Client: What is the target, and where is its site?

Consultant: It is a DUF493 domain-containing protein from Flavobacteriales, possibly just one domain of it. The site spans helical surface and neighbouring loops.

Client: The target sequence is: MTSSQNSEEFYQRFLEKLKISHSWPGMYMFKFIMPTNSSYVDELILIFKDFDINISKKYSSNRKFLSISINIRLDLPEEVIKLYKKTRHFKGLIRL

The starting nanobody is: EVQLVESGGGLVQAGGSLRLSCVASGITISKSRMAWYRQPPGNERDWVATIRRGKTYYADSVKGRFTVSRDNAKNTLYLQMNSLEPEDTATYYCWDYYDDIWGQGTLVTVSS

Here is the predicted structure of the unmutated complex.
Amino acid sequence: MTSSQNSEEFYQRFLEKLKISHSWPGMYMFKFIMPTNSSYVDELILIFKDFDINISKKYSSNRKFLSISINIRLDLPEEVIKLYKKTRHFKGLIRL
Amino acid sequence: EVQLVESGGGLVQAGGSLRLSCVASGITISKSRMAWYRQPPGNERDWVATIRRGKTYYADSVKGRFTVSRDNAKNTLYLQMNSLEPEDTATYYCWDYYDDIWGQGTLVTVSS
Repeated sequence: MTSSQNSEEFYQRFLEKLKISHSWPGMYMFKFIMPTNSSYVDELILIFKDFDINISKKYSSNRKFLSISINIRLDLPEEVIKLYKKTRHFKGLIRL
Repeated sequence: EVQLVESGGGLVQAGGSLRLSCVASGITISKSRMAWYRQPPGNERDWVATIRRGKTYYADSVKGRFTVSRDNAKNTLYLQMNSLEPEDTATYYCWDYYDDIWGQGTLVTVSS
């Protein structure tokens, strides 16, 4: 699987930006957008279930898309990366 | 090192059943969160089912037809697939949440 090495370069740059843009330990907000009837919504939420989280859901005005925001307390910026990697196989998922 | 090895795939007629196995090593499956995904030919992987803390979760397309379970003594995750449809044709993968490790996959082909 060659995609993981290209993803590692992206995630390393993202990690460096996280160290600058946020305080650690601290709060981070994941924002996900997906088609409204996506089959994996339950699994996406389960990715985060072992953490201290607050979740909000919103539909787009035309109701074609569901937005899920997950506010989460994390100790290290590396935890953001690990969590994003666990979401990489959700069809049509946009990570903001 | 964590390894996941899927088996049990094959060719089956529509309406038939298969039981997939995922044998884990390097982790204790009773302490882990495990999932099944599938990749239809020419498409992306889709989530199928998850087992977490004794609770099971299913994609709508397989609910009522597929059952995920585990055998802690054999350190094995199962996917019982009933009432198979041609749309279930895919390579099926098991996934370990904590280590983010995938098996190599097992092919299921459902003929009409």

Consultant: Numbering runs sequentially along each chain, not by an antibody scheme, and all substitutions are in the binder. Every structure and outcome here is a computed prediction, with no binding measurements behind it.

Client: What does R52G+D100E do, in CDR2 and CDR3?

Consultant: Predicted affinity falls sharply, and no reliable pose emerges. R52 lay against target K49 and formed a salt bridge with D50, while D100 paired with target R88. Glycine removes the first side chain; glutamate keeps the second's charge but lengthens it. The starting design stays.

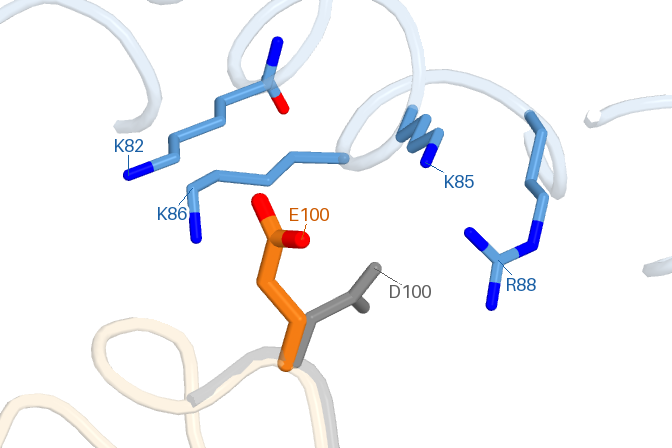
D100E overlaid on the earlier pose near K86 and R88, with the old side chain gray, the new one orange and target residues blue. Throughout, dashed lines are the polar contacts of just the one model drawn; only those that persist from model to model count as bonds in the text.

Client: And R33Y+A59M, in CDR1 and CDR2?

Consultant: The modelled interaction gets stronger, making this the working design. R33 bonded to target D50 and the L46 backbone. Tyrosine instead rests against target E43 and L46, hydrogen-bonding to E43 and the I47 backbone, so its ring and hydroxyl may both suit this helix. Position 59 only grazes target S39 either way. Binder D46 also picks up target K91, and neither substitution can be credited alone.

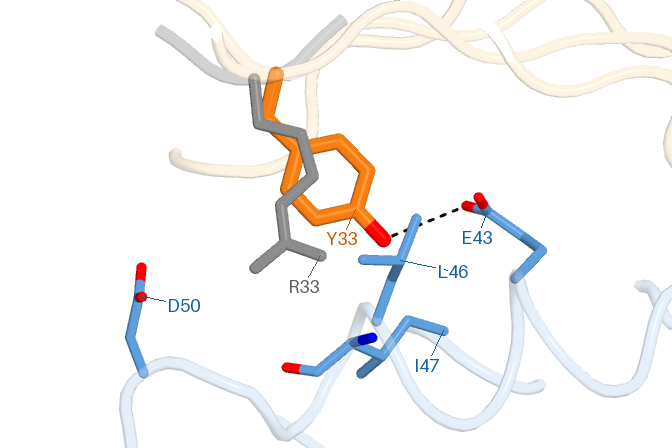
R33Y beside target E43, L46, I47 and D50.

Client: What about Y33Q+Y97F?

Consultant: It is inferior by the score and is set aside. Glutamine gives up the hydrogen bonds of Y33 and only brushes the helix. In CDR3, phenylalanine keeps the packing against target I47 and K86, but lacks the hydroxyl that bonded to the I47 backbone.

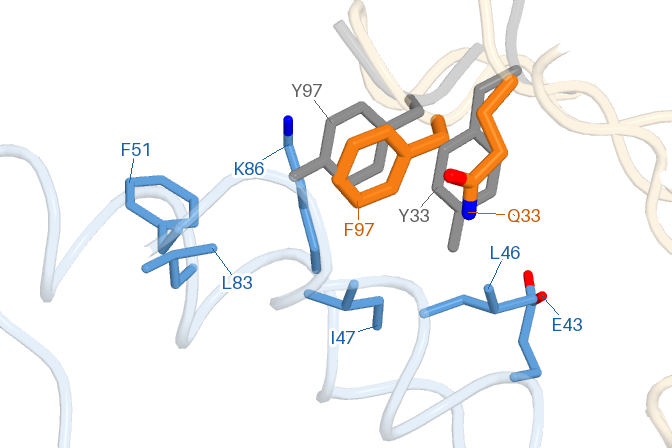
Y97F and Y33Q with target E43, L46, I47 and K86.

Client: And Y33Q+Y98F?

Consultant: Predicted affinity rises, and this becomes the working design. Q33 again makes little contact, and CDR3 position 98 goes from skimming target D50 and K86 to skimming only K86. Elsewhere, binder W47 gains a hydrogen bond to target E43, T50 meets target L46 and M59 settles against target S39, though the D46 contacts go. The local changes hardly explain the gain. Since both designs share Y33Q, the contrast suggests that the Y97 hydroxyl is worth more than that of Y98.

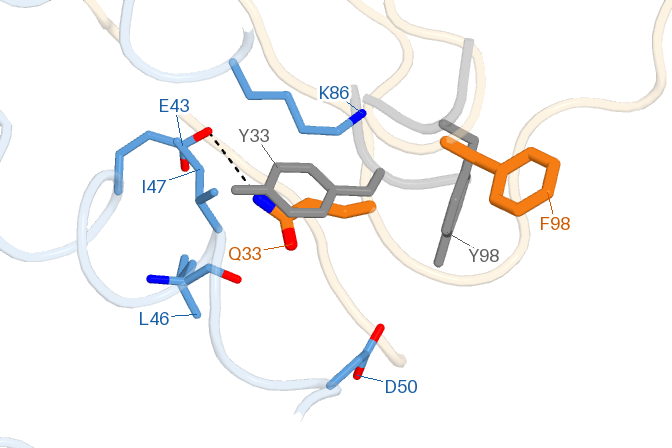
Y33Q and Y98F with target E43, L46, D50 and K86.

Client: How does Y57F+Y97L fare?

Consultant: It is predicted to be very harmful, leaving no dependable pose. Y57, in CDR2, covered target L46, which phenylalanine could plausibly still do. Leucine removes both ring and hydroxyl from position 97, making it the likelier cause.

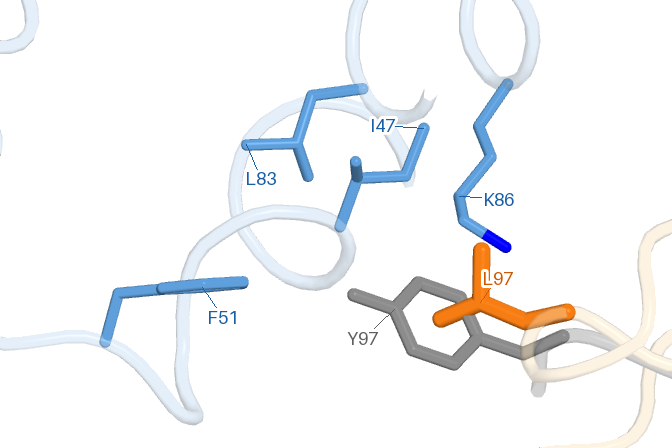
Y97L overlaid on the earlier pose near target I47, F51, L83 and K86.

Client: What happens with S32R+Q33V, both in CDR1?

Consultant: The modelled interaction gets much weaker, and the binder cannot be placed confidently. S32 had no lasting target contact and Q33 hardly any, so lost contacts don't explain this.

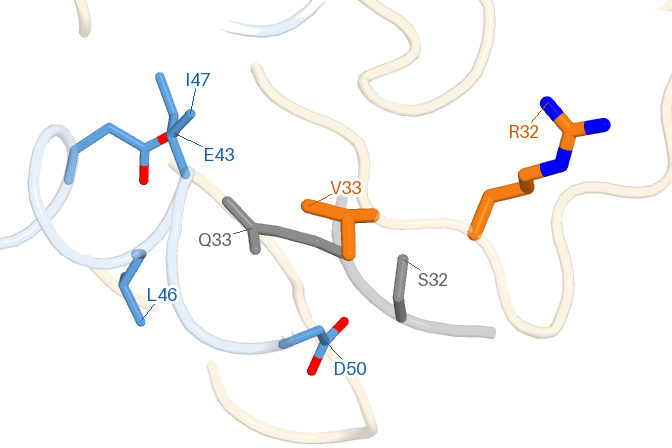
Q33V and S32R with target E43, L46, I47 and D50.

Client: And Y57S+F98Y?

Consultant: It is far inferior by the score, with an uncertain pose. F98Y restores a tyrosine that earlier working designs carried. Suspicion therefore falls on serine, probably too small to cover target L46 as Y57 did.

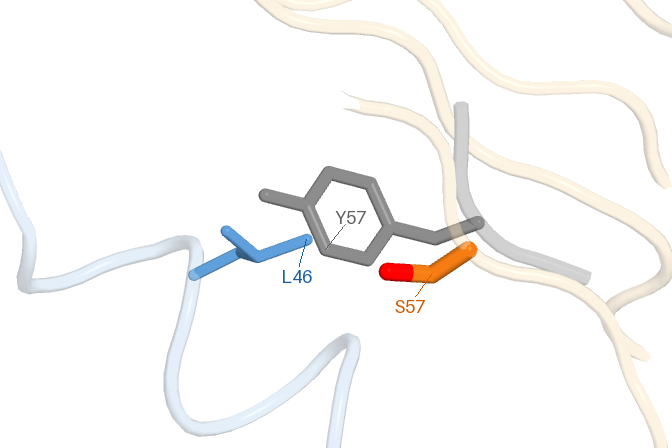
Y57S beside target L46.

Client: What does S32Y+D100G do?

Consultant: Predicted affinity falls steeply. Position 32 stays clear of the target, and glycine forfeits the salt bridge to target R88. The pose shifts, and binder R45, W47 and W95 lose their packing on target H89, S39 and K86 respectively. The charge pair may help hold the binder in register.

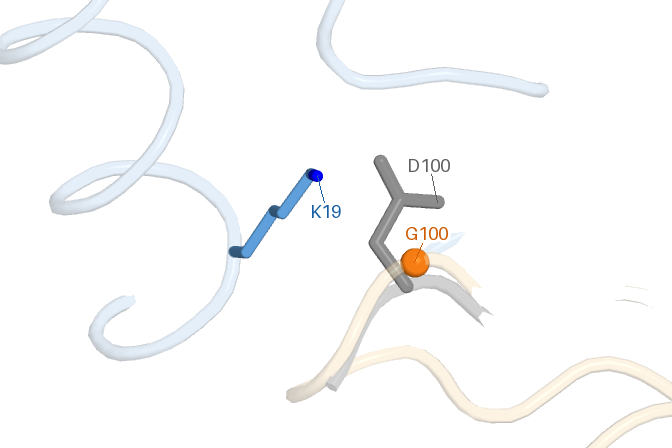
D100G, with the old binder overlaid on the new pose and target K19 drawn.

Client: How about Q33R+Y57W?

Consultant: The pair is predicted to be strongly harmful. Arginine turns a glancing contact into a salt bridge with target E43 and a bond to the L46 backbone, and tryptophan reaches target D42 as well as L46. But W47 loses its bond to target E43, and T50 leaves target L46. The larger side chains may disturb their neighbours.

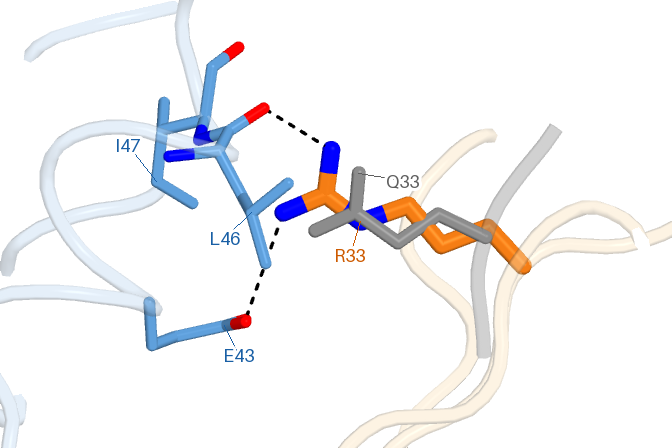
Q33R beside target E43, L46 and I47.

Client: And Y57N+Y97R?

Consultant: The modelled interaction becomes far weaker, without a trustworthy pose. The rings that lay on target L46 and I47 give way to more polar side chains, probably poor partners for those hydrocarbon surfaces.

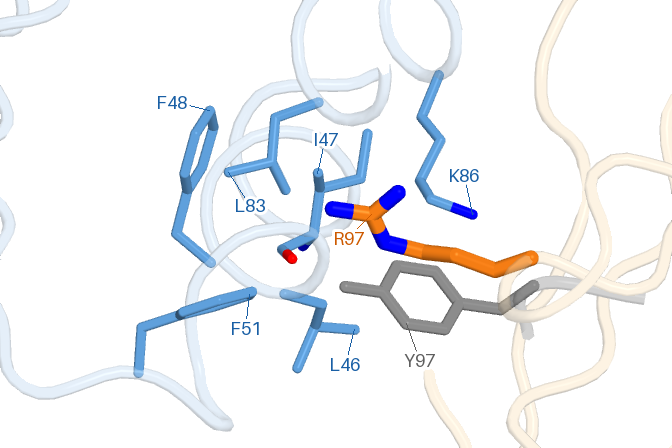
Y97R overlaid on the earlier pose near target L46, I47, L83 and K86.

Client: What about R53K+Y97R?

Consultant: By the score, it is much inferior. In CDR2, lysine preserves the salt bridge that R53 made with target D50. R97 pairs with target E43 and bonds to the backbone of L46 instead of I47, while W47 loses its E43 bond. Several new polar contacts appear, but apparently don't replace the tyrosine's fit.

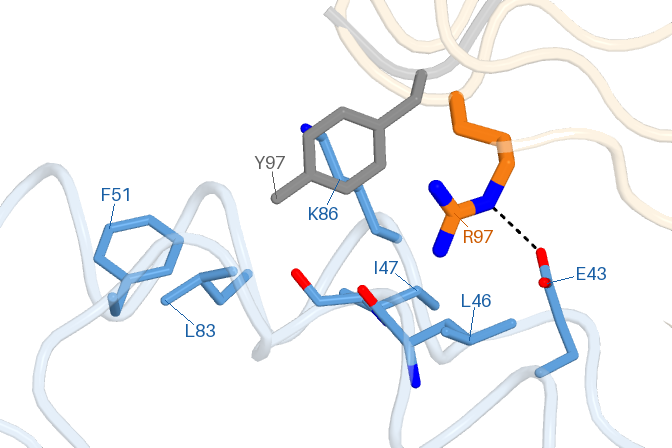
Y97R with target E43, L46, I47 and K86.

Client: What comes of A35R+W95V, in CDR1 and CDR3?

Consultant: Predicted affinity drops a long way, and no convincing pose remains. A35 sat just within reach of target E43, and W95 lay against target K86. Arginine may be too bulky despite its complementary charge, or valine too short to reach the lysine.

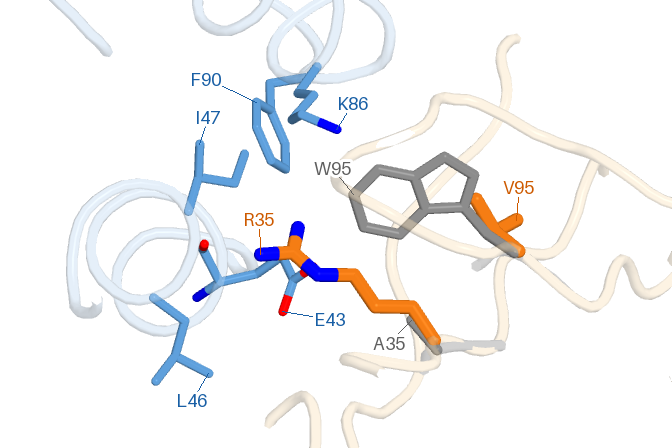
A35R and W95V overlaid on the earlier pose near target E43, K86 and F90.

Client: And R52G+D100Y?

Consultant: It is predicted to be very harmful, with the pose unresolved. Neither replacement is charged, so neither can form the former salt bridges to target D50 and R88.

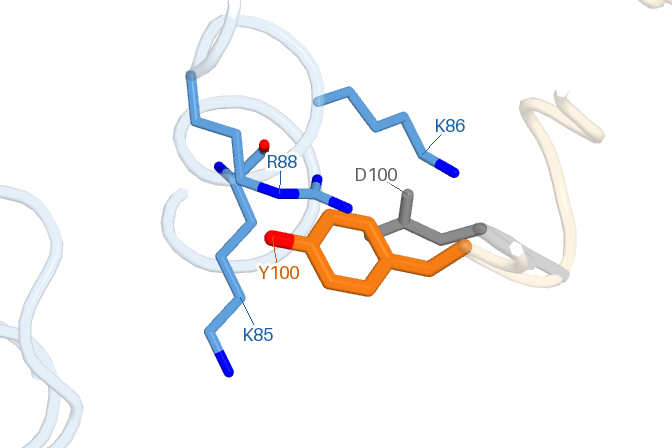
D100Y overlaid on the earlier pose near target K85, K86 and R88.

Client: How does R52W+Y97Q do?

Consultant: The modelled interaction weakens greatly, and placement is unreliable. Tryptophan cannot supply the charge that R52 offered target D50. Glutamine can hydrogen-bond, but lacks the ring that Y97 set against target I47 and K86.

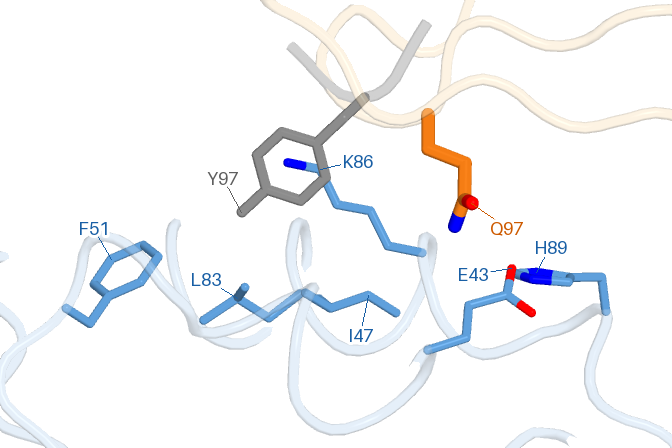
Y97Q with target E43, I47, K86 and H89.

Client: What about T50S+Y57P, both in CDR2?

Consultant: This is far inferior by the score, with no settled pose. T50 bonded to target E43 and shared L46 with Y57. Serine keeps the hydroxyl but drops a methyl, while proline removes the aromatic ring and may distort the backbone. Both probably leave L46 less covered.

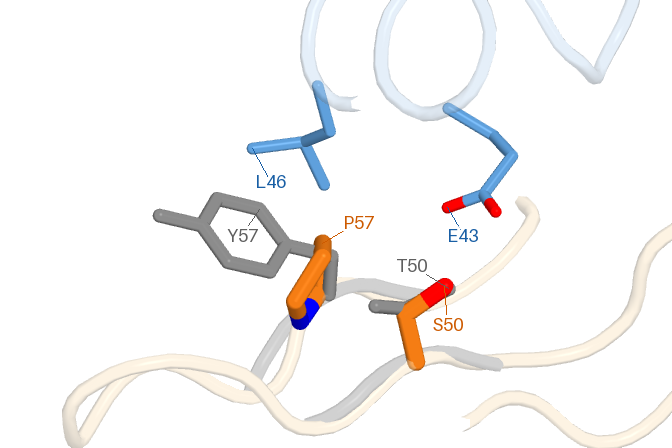
T50S and Y57P overlaid on the earlier pose near target E43 and L46.

Client: And R52K+D100I?

Consultant: Predicted affinity falls heavily, and the pose is in doubt. Lysine keeps a positive charge for target D50, though with fewer hydrogen-bonding options than arginine. Isoleucine offers target R88 no charge partner. Either change could be responsible.

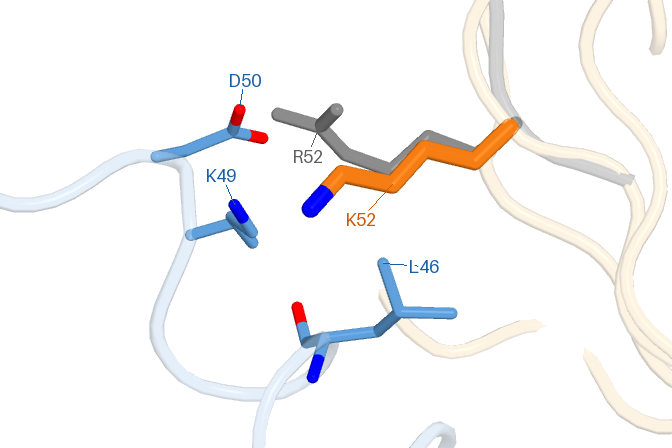
R52K overlaid on the earlier pose near target L46, K49 and D50.

Client: What does S32R+R52Y do?

Consultant: It is predicted to be severely harmful. Position 32 still makes no lasting contact. Y52 keeps the packing on target K49 but offers D50 only a hydrogen bond, and R53 loses its salt bridge too. That aspartate seems to prefer charged partners.

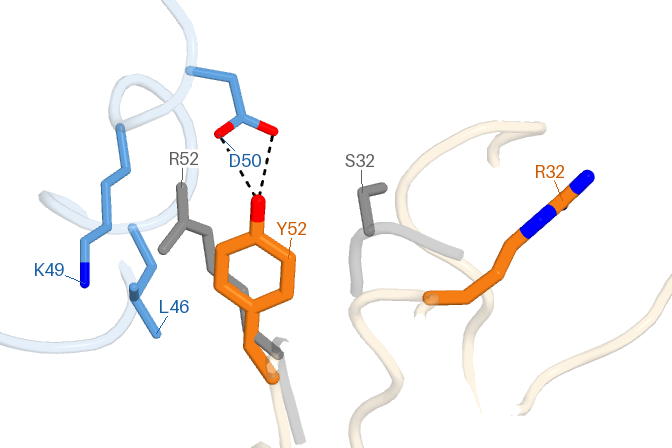
R52Y and S32R with target L46, K49 and D50.

Client: Which design is best overall?

Consultant: The working design reached with Y33Q+Y98F. Relative to the start it carries R33Q+A59M+Y98F, is far superior by the score, and has a confidently predicted interface.

Its sequence is: EVQLVESGGGLVQAGGSLRLSCVASGITISKSQMAWYRQPPGNERDWVATIRRGKTYYMDSVKGRFTVSRDNAKNTLYLQMNSLEPEDTATYYCWDYFDDIWGQGTLVTVSS

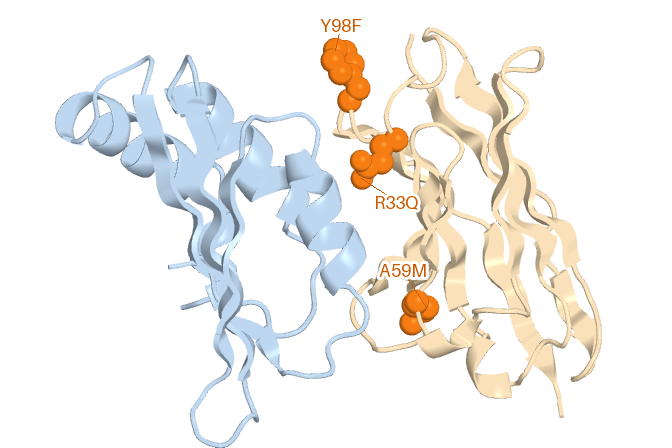
The final complex, with the target pale blue, the binder pale orange and side chains differing from the start as orange spheres.

Client: So what does this target want from a binder?

Consultant: The predictions favor charge partners for its loops: R52 and R53 for target D50, and D100 for target R88. Along the helices they favor rings, with Y57 on target L46, W95 on target K86, and Y97 against target I47 and K86, its hydroxyl bonding to the I47 backbone. T50 and W47 supply hydrogen bonds to target E43, and M59 adds packing on target S39. The framework contributes too, with Y37, R45 and W102 around target H89, and E44 against target K91.

Positions 33 and 98 need little direct contact in the best model. The predictions argue against removing the charges at 52 and 100, replacing the tyrosines at 57 and 97, or bringing in arginine just to pair with target E43. Because substitutions always come in pairs here, each single-position preference remains an inference.